# Fitting a nanobody to a Clostridium TIR domain

The surface this nanobody covers is mostly helical, with aromatic side chains set among glutamates and glutamines, and a few loop residues alongside. It belongs to a TIR domain-containing protein from Clostridium.

Target sequence: MKTYNIFISHAWDYNSDYYRLVEKLKNEPYFYFKNYSVPEHDALKTKTDKELEEALYRQIAPVSAVLIIAGMYYNHRKWIQKEIEIAQFYNKPIIVIKPWGAERLPSELNNFVQVNWQINSIVNAIKTYS

Starting nanobody: QVQLQESGGGLVQPGGSLRLSCAASGSISRLLAMGWYRQTPGNQRELVATITRAGFARYADSLKGRFTISRENAENTVYLQMNSLKPEDTAIYYCKYRVILPGFRTEDYWGQGTQVTVSS

The two are predicted to dock like this:
Amino acid sequence: MKTYNIFISHAWDYNSDYYRLVEKLKNEPYFYFKNYSVPEHDALKTKTDKELEEALYRQIAPVSAVLIIAGMYYNHRKWIQKEIEIAQFYNKPIIVIKPWGAERLPSELNNFVQVNWQINSIVNAIKTYS
Amino acid sequence: QVQLQESGGGLVQPGGSLRLSCAASGSISRLLAMGWYRQTPGNQRELVATITRAGFARYADSLKGRFTISRENAENTVYLQMNSLKPEDTAIYYCKYRVILPGFRTEDYWGQGTQVTVSS
Repeated sequence: MKTYNIFISHAWDYNSDYYRLVEKLKNEPYFYFKNYSVPEHDALKTKTDKELEEALYRQIAPVSAVLIIAGMYYNHRKWIQKEIEIAQFYNKPIIVIKPWGAERLPSELNNFVQVNWQINSIVNAIKTYS
Repeated sequence: QVQLQESGGGLVQPGGSLRLSCAASGSISRLLAMGWYRQTPGNQRELVATITRAGFARYADSLKGRFTISRENAENTVYLQMNSLKPEDTAIYYCKYRVILPGFRTEDYWGQGTQVTVSS
């Protein structure tokens, strides 16, 4: 039985898209994962950008795959770009979850593996690229 | 466009030390990481150490404690301090710079290599 270590793009903003993805993953039967994107509570108010970036290195280093929520990208570009760059530094697989509905995929993300907002597609990609 | 030049290799006795340096010339658009790899005849290049633009370093497990990677921020220069050298460290040492191009594409630039020989 394999447990997948995952990092989900959160850009230090715990919005509804982040929590929806976590809920979908938790509800998937026979899929076991550890969420490395869970930050220390209240840390955002007392940490510098440098300290937050260093935390991302620690969070991403042990993961099997990095999930990028494309719908969050434009509003959180600074931090999602850092998350992508850190994943690339560690040579982690990057899986982009496409925006919901008719929203266009940010062009900067076109070269990554892309999946729809469907739990079976997301889980299959995690298993395939991990 | 980026050209890398290693220096500091040479012949050294077991137990000795060398300091490699690598300087980049040309345009560097967005540097992700700098690093050192080594290669013996008939083998693939293996990681020695990497360091990010922000200074976060990683080492191959077998080399931890003997080798130290560092960088100079202003000049895009990376260094490898090699201590307690053993005959098994004999190899061609290459610097590598990884850059990020538009669309998060990555591109690696390699130096020509510098020979390190530790006498048996």

All structures and binding changes here are computed, not measured. Numbering is sequential along each chain and follows no antibody scheme.

At the start, the nanobody's first two binding loops, CDR1 and CDR2, gather around target F89 and reach E85 and Y57. In CDR3, binder F104 rests against target Q81, I84, E108, L109 and F112. Each round mutates the best design so far and is compared with it.

## Around target Y57, F89 and Y90

What does T52W do in CDR2? It brings a large predicted loss. The small threonine fits against target Y57 and F89, whereas the tryptophan variant cannot be placed reliably. Its double ring is probably too bulky for the space.

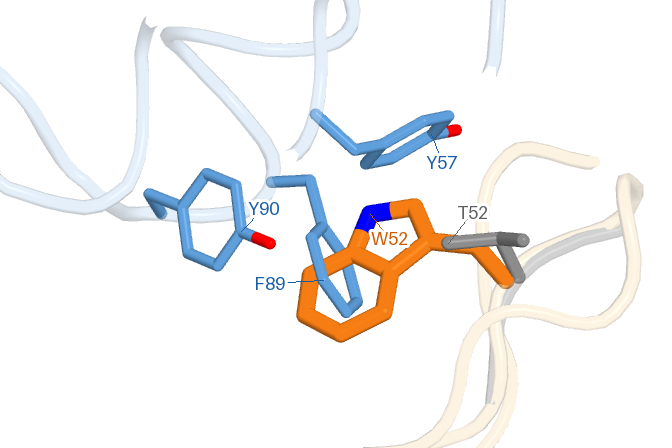
T52W overlaid on the earlier pose, with the old side chain gray, the new one orange, and target Y57, F89 and Y90 blue. Here and below, any dashes link polar atoms that lie close in one sampled model; the text follows the consensus of the predictions, so the two can differ.

How does R58N+T106L fare, spanning CDR2 and CDR3? Predicted binding is much weaker. Binder R58 originally lies against target F89 and Y90, and binder T106 against target Q88. The variant has no dependable binding pose, and this round alone cannot separate the two mutations.

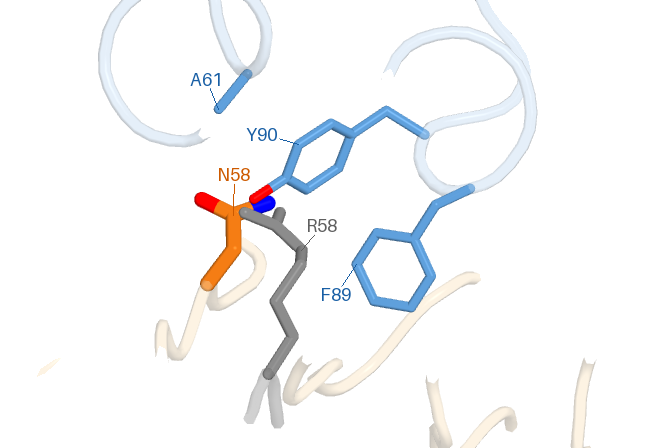
R58N beside target A61, F89 and Y90.

What about L32F+F56M, adding a ring to CDR1 and removing one from CDR2? The modelled interface deteriorates sharply. Binder L32 normally touches target E85, Q88 and F89, while binder F56 meets target Y57. The pose becomes uncertain although both positions stay hydrophobic, suggesting that shape matters at one or both.

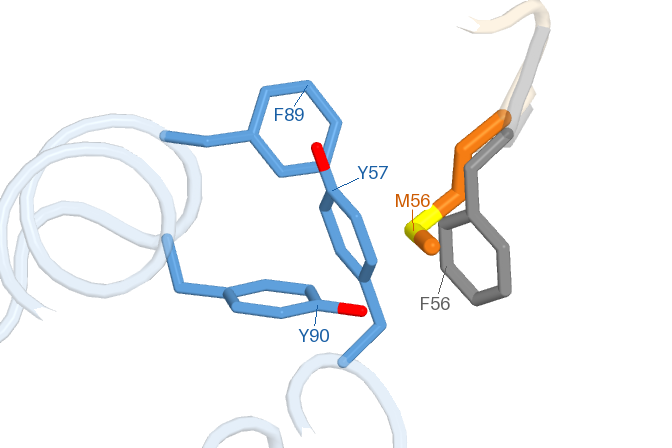
F56M overlaid on the earlier pose, with target Y57, F89 and Y90.

Where does R58I alone lead? To a predicted gain, making this the best design so far. Isoleucine keeps the arginine's contacts with target F89 and Y90, and binder R98 gains a hydrogen bond to the backbone of target Q88. A compact hydrocarbon plausibly suits these rings better than charged arginine or polar asparagine.

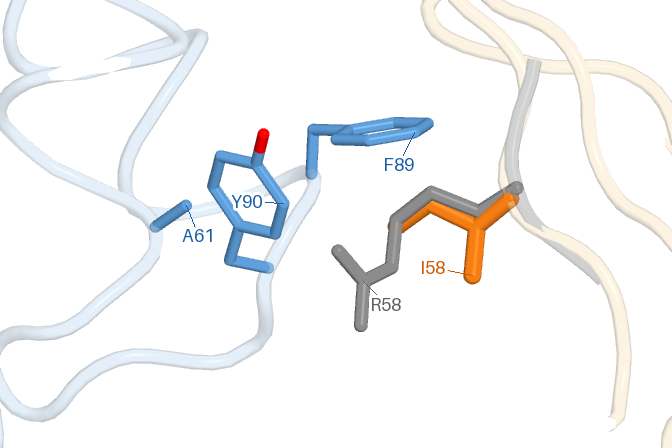
R58I with target A61, F89 and Y90.

## CDR3 near target Y73 and N111

With I58 in place, what comes of A57I+F104Y? Predicted binding is stronger, and both mutations carry forward. Binder position 57, in CDR2, makes no lasting target contact with either side chain. Binder Y104 keeps the phenylalanine's packing and its backbone hydrogen bond to target Q88, and adds a hydrogen bond to target Y73. The new hydroxyl is the likelier explanation, though an indirect effect of A57I remains possible.

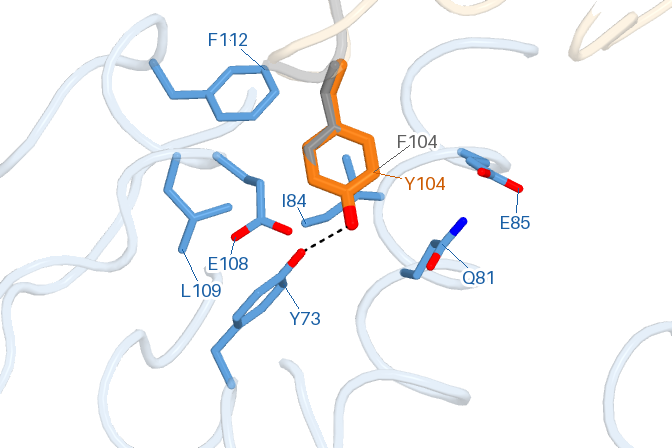
F104Y among target Y73, Q81, I84, E85, E108, L109 and F112.

How does CDR3 take two leucines, R105L+T106L? Predicted binding is about the same, and the pair is not kept. Binder positions 105 and 106 still touch target N111 and Q88 respectively, while binder Y104 loses contact with target E85. Since T106L is tolerated here, R58N looks the likelier cause of the earlier paired loss.

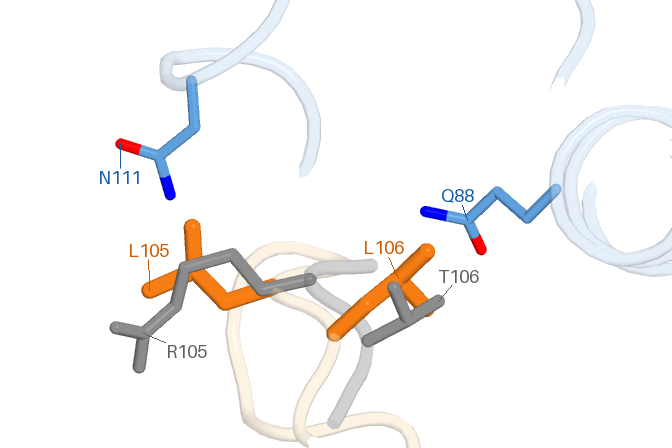
R105L+T106L beside target Q88 and N111.

What happens when G103D+Y104K puts charges in this loop? A large predicted loss follows. Beforehand, binder G103 hydrogen-bonds through its backbone to target N111, and binder Y104 covers a patch including target I84, L109 and F112. Afterwards, no reliable pose emerges. Lysine may replace the ring poorly, or aspartate may disturb a backbone shape that glycine allows.

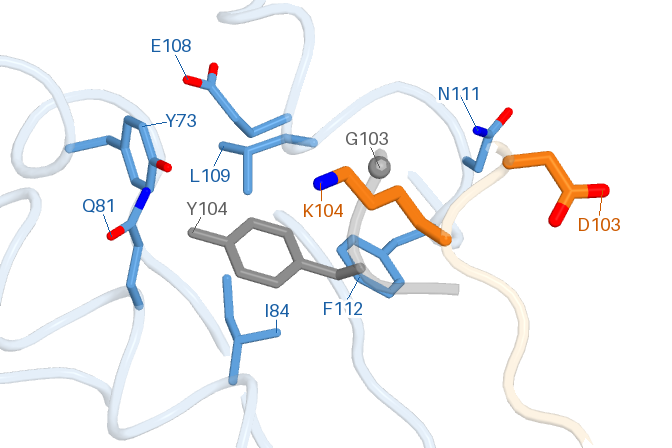
G103D+Y104K with target Y73, Q81, I84, E108, L109, N111 and F112.

And R105S by itself? The modelled interface deteriorates greatly. Binder R105 leans on target N111, but with serine the nanobody's placement is uncertain. Because leucine is tolerated, the position seems to need some bulk more than a positive charge, though this contact hardly explains so large an effect.

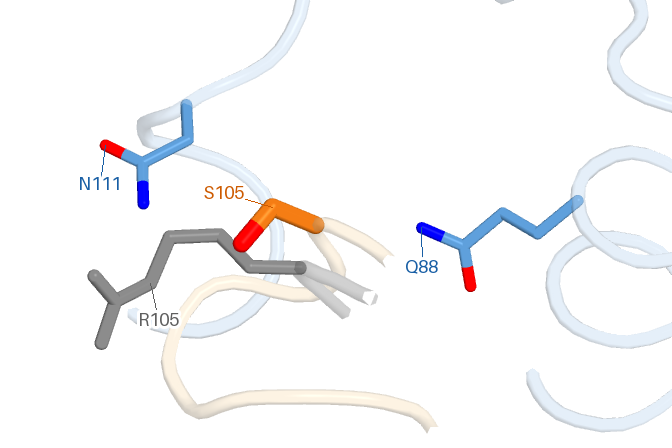
R105S near target Q88 and N111.

## Target glutamates and the patch around I84

What is the effect of R30H+P102S, in CDR1 and CDR3? Predicted binding is weaker. Binder R30 forms a salt bridge with target E85, whereas the shorter, mostly neutral histidine holds no steady contact. Binder position 102 only grazes target N111 either way. The missing bridge is a plausible cause, but a hydrogen bond from binder T52 to target Y57 also disappears, and losing proline may loosen CDR3.

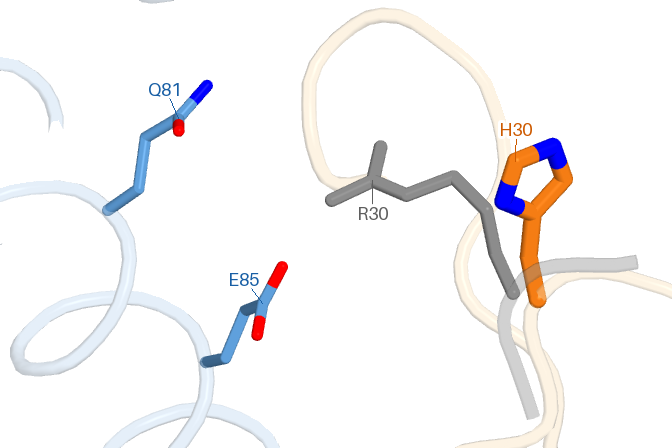
R30H beside target Q81 and E85.

How do the larger side chains of A54K+Y104W fare? They produce a large predicted loss. In CDR2, lysine turns simple contact with target E53 into a salt bridge, but sits near the like charge of target K82. Tryptophan loses the tyrosine's contacts with target Y73, E108 and L109. Binder R30, T52 and R98 also lose their polar links to target E85, Y57 and N91 respectively, suggesting a disturbance too broad for the new bridge to offset.

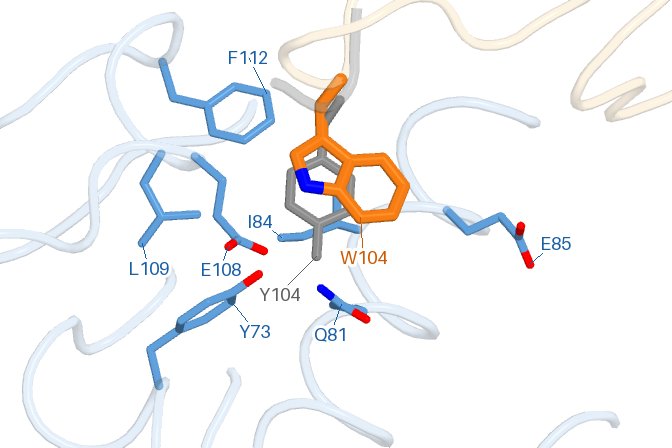
Y104W among target Y73, Q81, I84, E85, E108, L109 and F112.

What if Y104F+R105Y moves the tyrosine one place along CDR3? The modelled interface deteriorates. Binder Y105 stays against target N111 and adds a hydrogen bond to it, but binder F104 neither touches nor hydrogen-bonds to target Y73. This supports a role for the hydroxyl at 104 without isolating it.

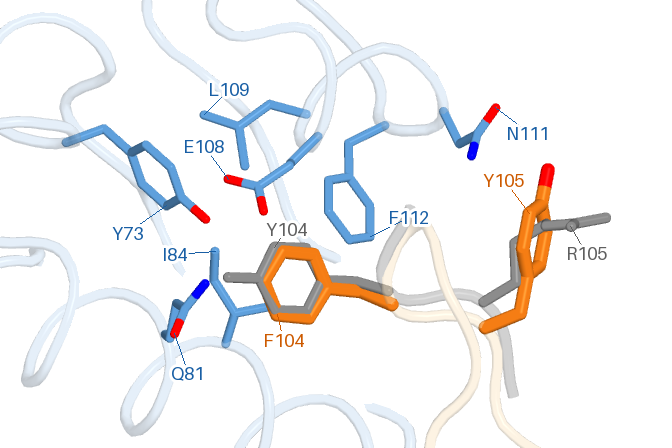
Y104F+R105Y with target Y73, Q81, I84, E108, L109, N111 and F112.

What follows from F56R+Y104V? Predicted binding is far weaker. The mutations remove the ring that meets target Y57 and the one spanning target Y73, I84 and F112, leaving no trustworthy pose. Valine is probably too short for its patch, and arginine may add to the loss.

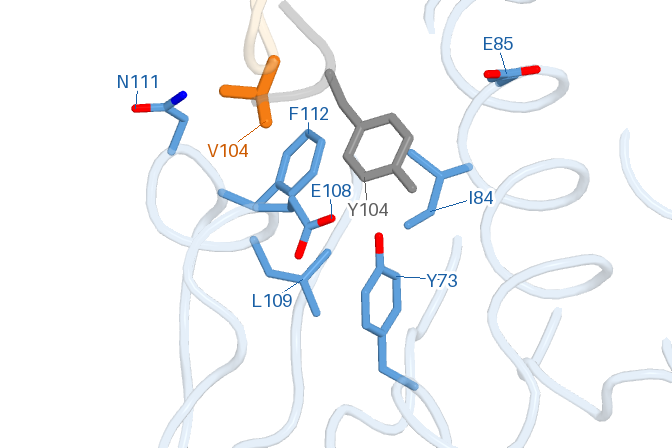
Y104V overlaid on the earlier pose, with target Y73, I84, E85, E108, L109, N111 and F112.

## Along the target helices bearing Y57 and Q88

How does the design respond to A54V+R105L? The modelled interface improves, and both mutations join the best design so far. Valine keeps the alanine's contact with target E53 and also reaches target Y57, although binder T52 loses its hydrogen bond to that tyrosine. Leucine, like arginine, rests on target N111. R105L changes little when paired with T106L, so the valine's added packing is the more likely contributor.

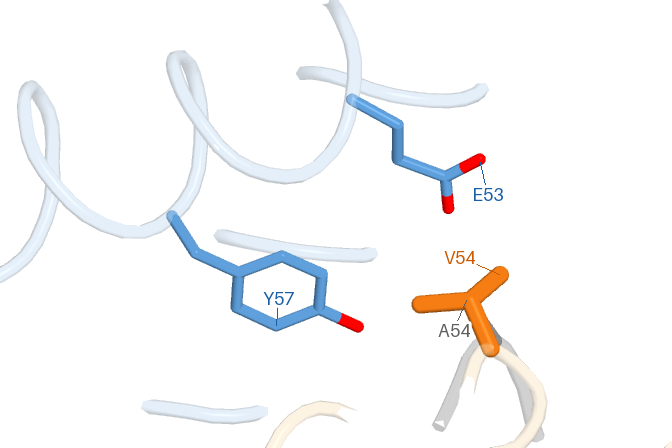
A54V beside target E53 and Y57.

From there, what does I100R+G103N do in CDR3? The predicted loss is large. Binder I100 lies against target E85 and Q88, and the backbone of binder G103 bonds to target N111, but the variant finds no convincing pose. A nearby glutamate does not guarantee that arginine will fit, and the loop may also depend on glycine's flexibility.

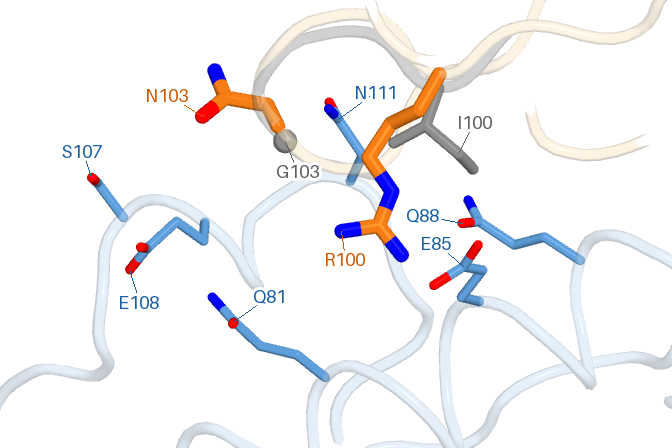
I100R+G103N with target Q81, E85, Q88, S107, E108 and N111.

What of T52N alone in CDR2? Predicted binding weakens. Asparagine keeps the threonine's contacts with target Y57 and F89 and hydrogen-bonds to that tyrosine, while binder F56 gains contact with target F89. These contacts do not explain the loss. Taken with T52W, it hints that threonine's small, branched shape fits better.

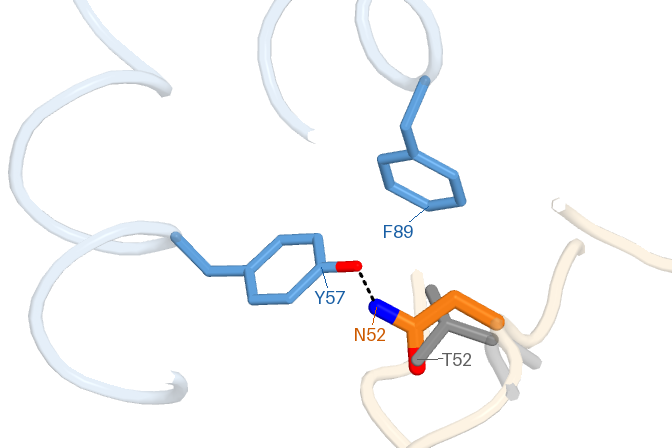
T52N with target Y57 and F89.

How does L32R+F56L turn out? The modelled interface deteriorates severely. Binder L32 had been lying on target E85, Q88 and F89, and binder F56 on target Y57; now the complex cannot be modelled with confidence. Burying a charge or losing the ring could each be responsible.

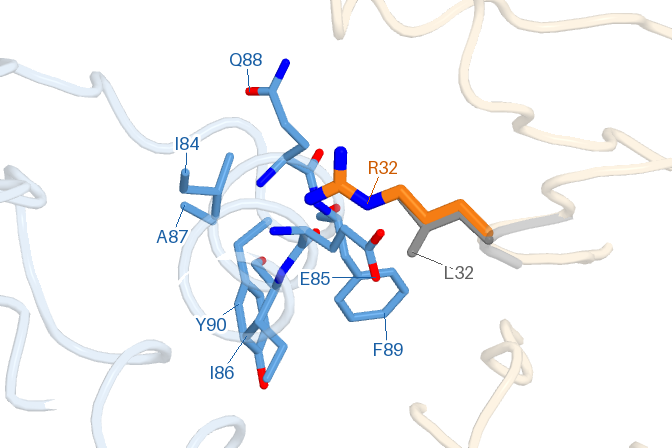
L32R overlaid on the earlier pose, with target residues I84 through Y90.

## The whole interface

The best design overall is A54V+A57I+R58I+F104Y+R105L, with much stronger predicted binding than the start and a confidently modelled interface.

Final nanobody: QVQLQESGGGLVQPGGSLRLSCAASGSISRLLAMGWYRQTPGNQRELVATITRVGFIIYADSLKGRFTISRENAENTVYLQMNSLKPEDTAIYYCKYRVILPGYLTEDYWGQGTQVTVSS

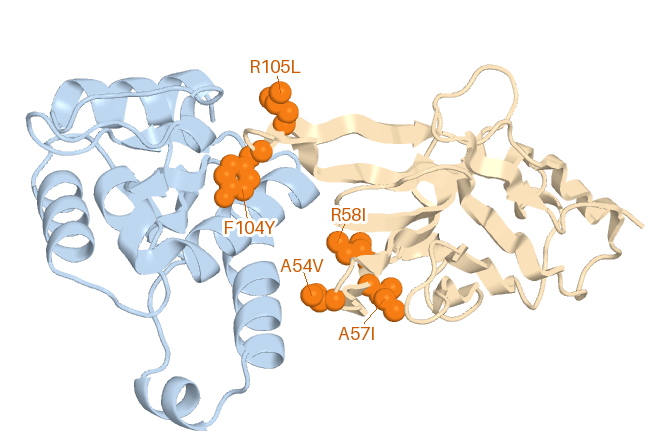
The final complex, with the target pale blue, the binder pale orange, and side chains that differ from the start as orange spheres.

The predictions favor a close, largely hydrophobic fit over target Y57, F89 and Y90. Binder L32, A33, T50, T52, V54, F56 and I58 supply it, with compact, branched side chains preferred at 52 and 58, and probably at 54. Polar contacts surround this core: binder R30 and R53 form salt bridges with target E85, and binder R98 hydrogen-bonds to target Q88 and N91.

In CDR3, they favor tyrosine at 104, whose ring covers target I84, L109 and F112 while its hydroxyl reaches target Y73. Around it, the favored binder keeps isoleucine at 100 and glycine at 103, with leucine or arginine at 105.

They argue against tryptophan or asparagine at binder position 52 and serine at 105. Less certainly, because those mutations come in pairs, they discourage replacing binder R30, L32, F56 or G103, putting charge at 100, or exchanging the tyrosine at 104. Added hydrogen bonds and salt bridges do not assure a predicted gain, and every gain here preserves the existing packing.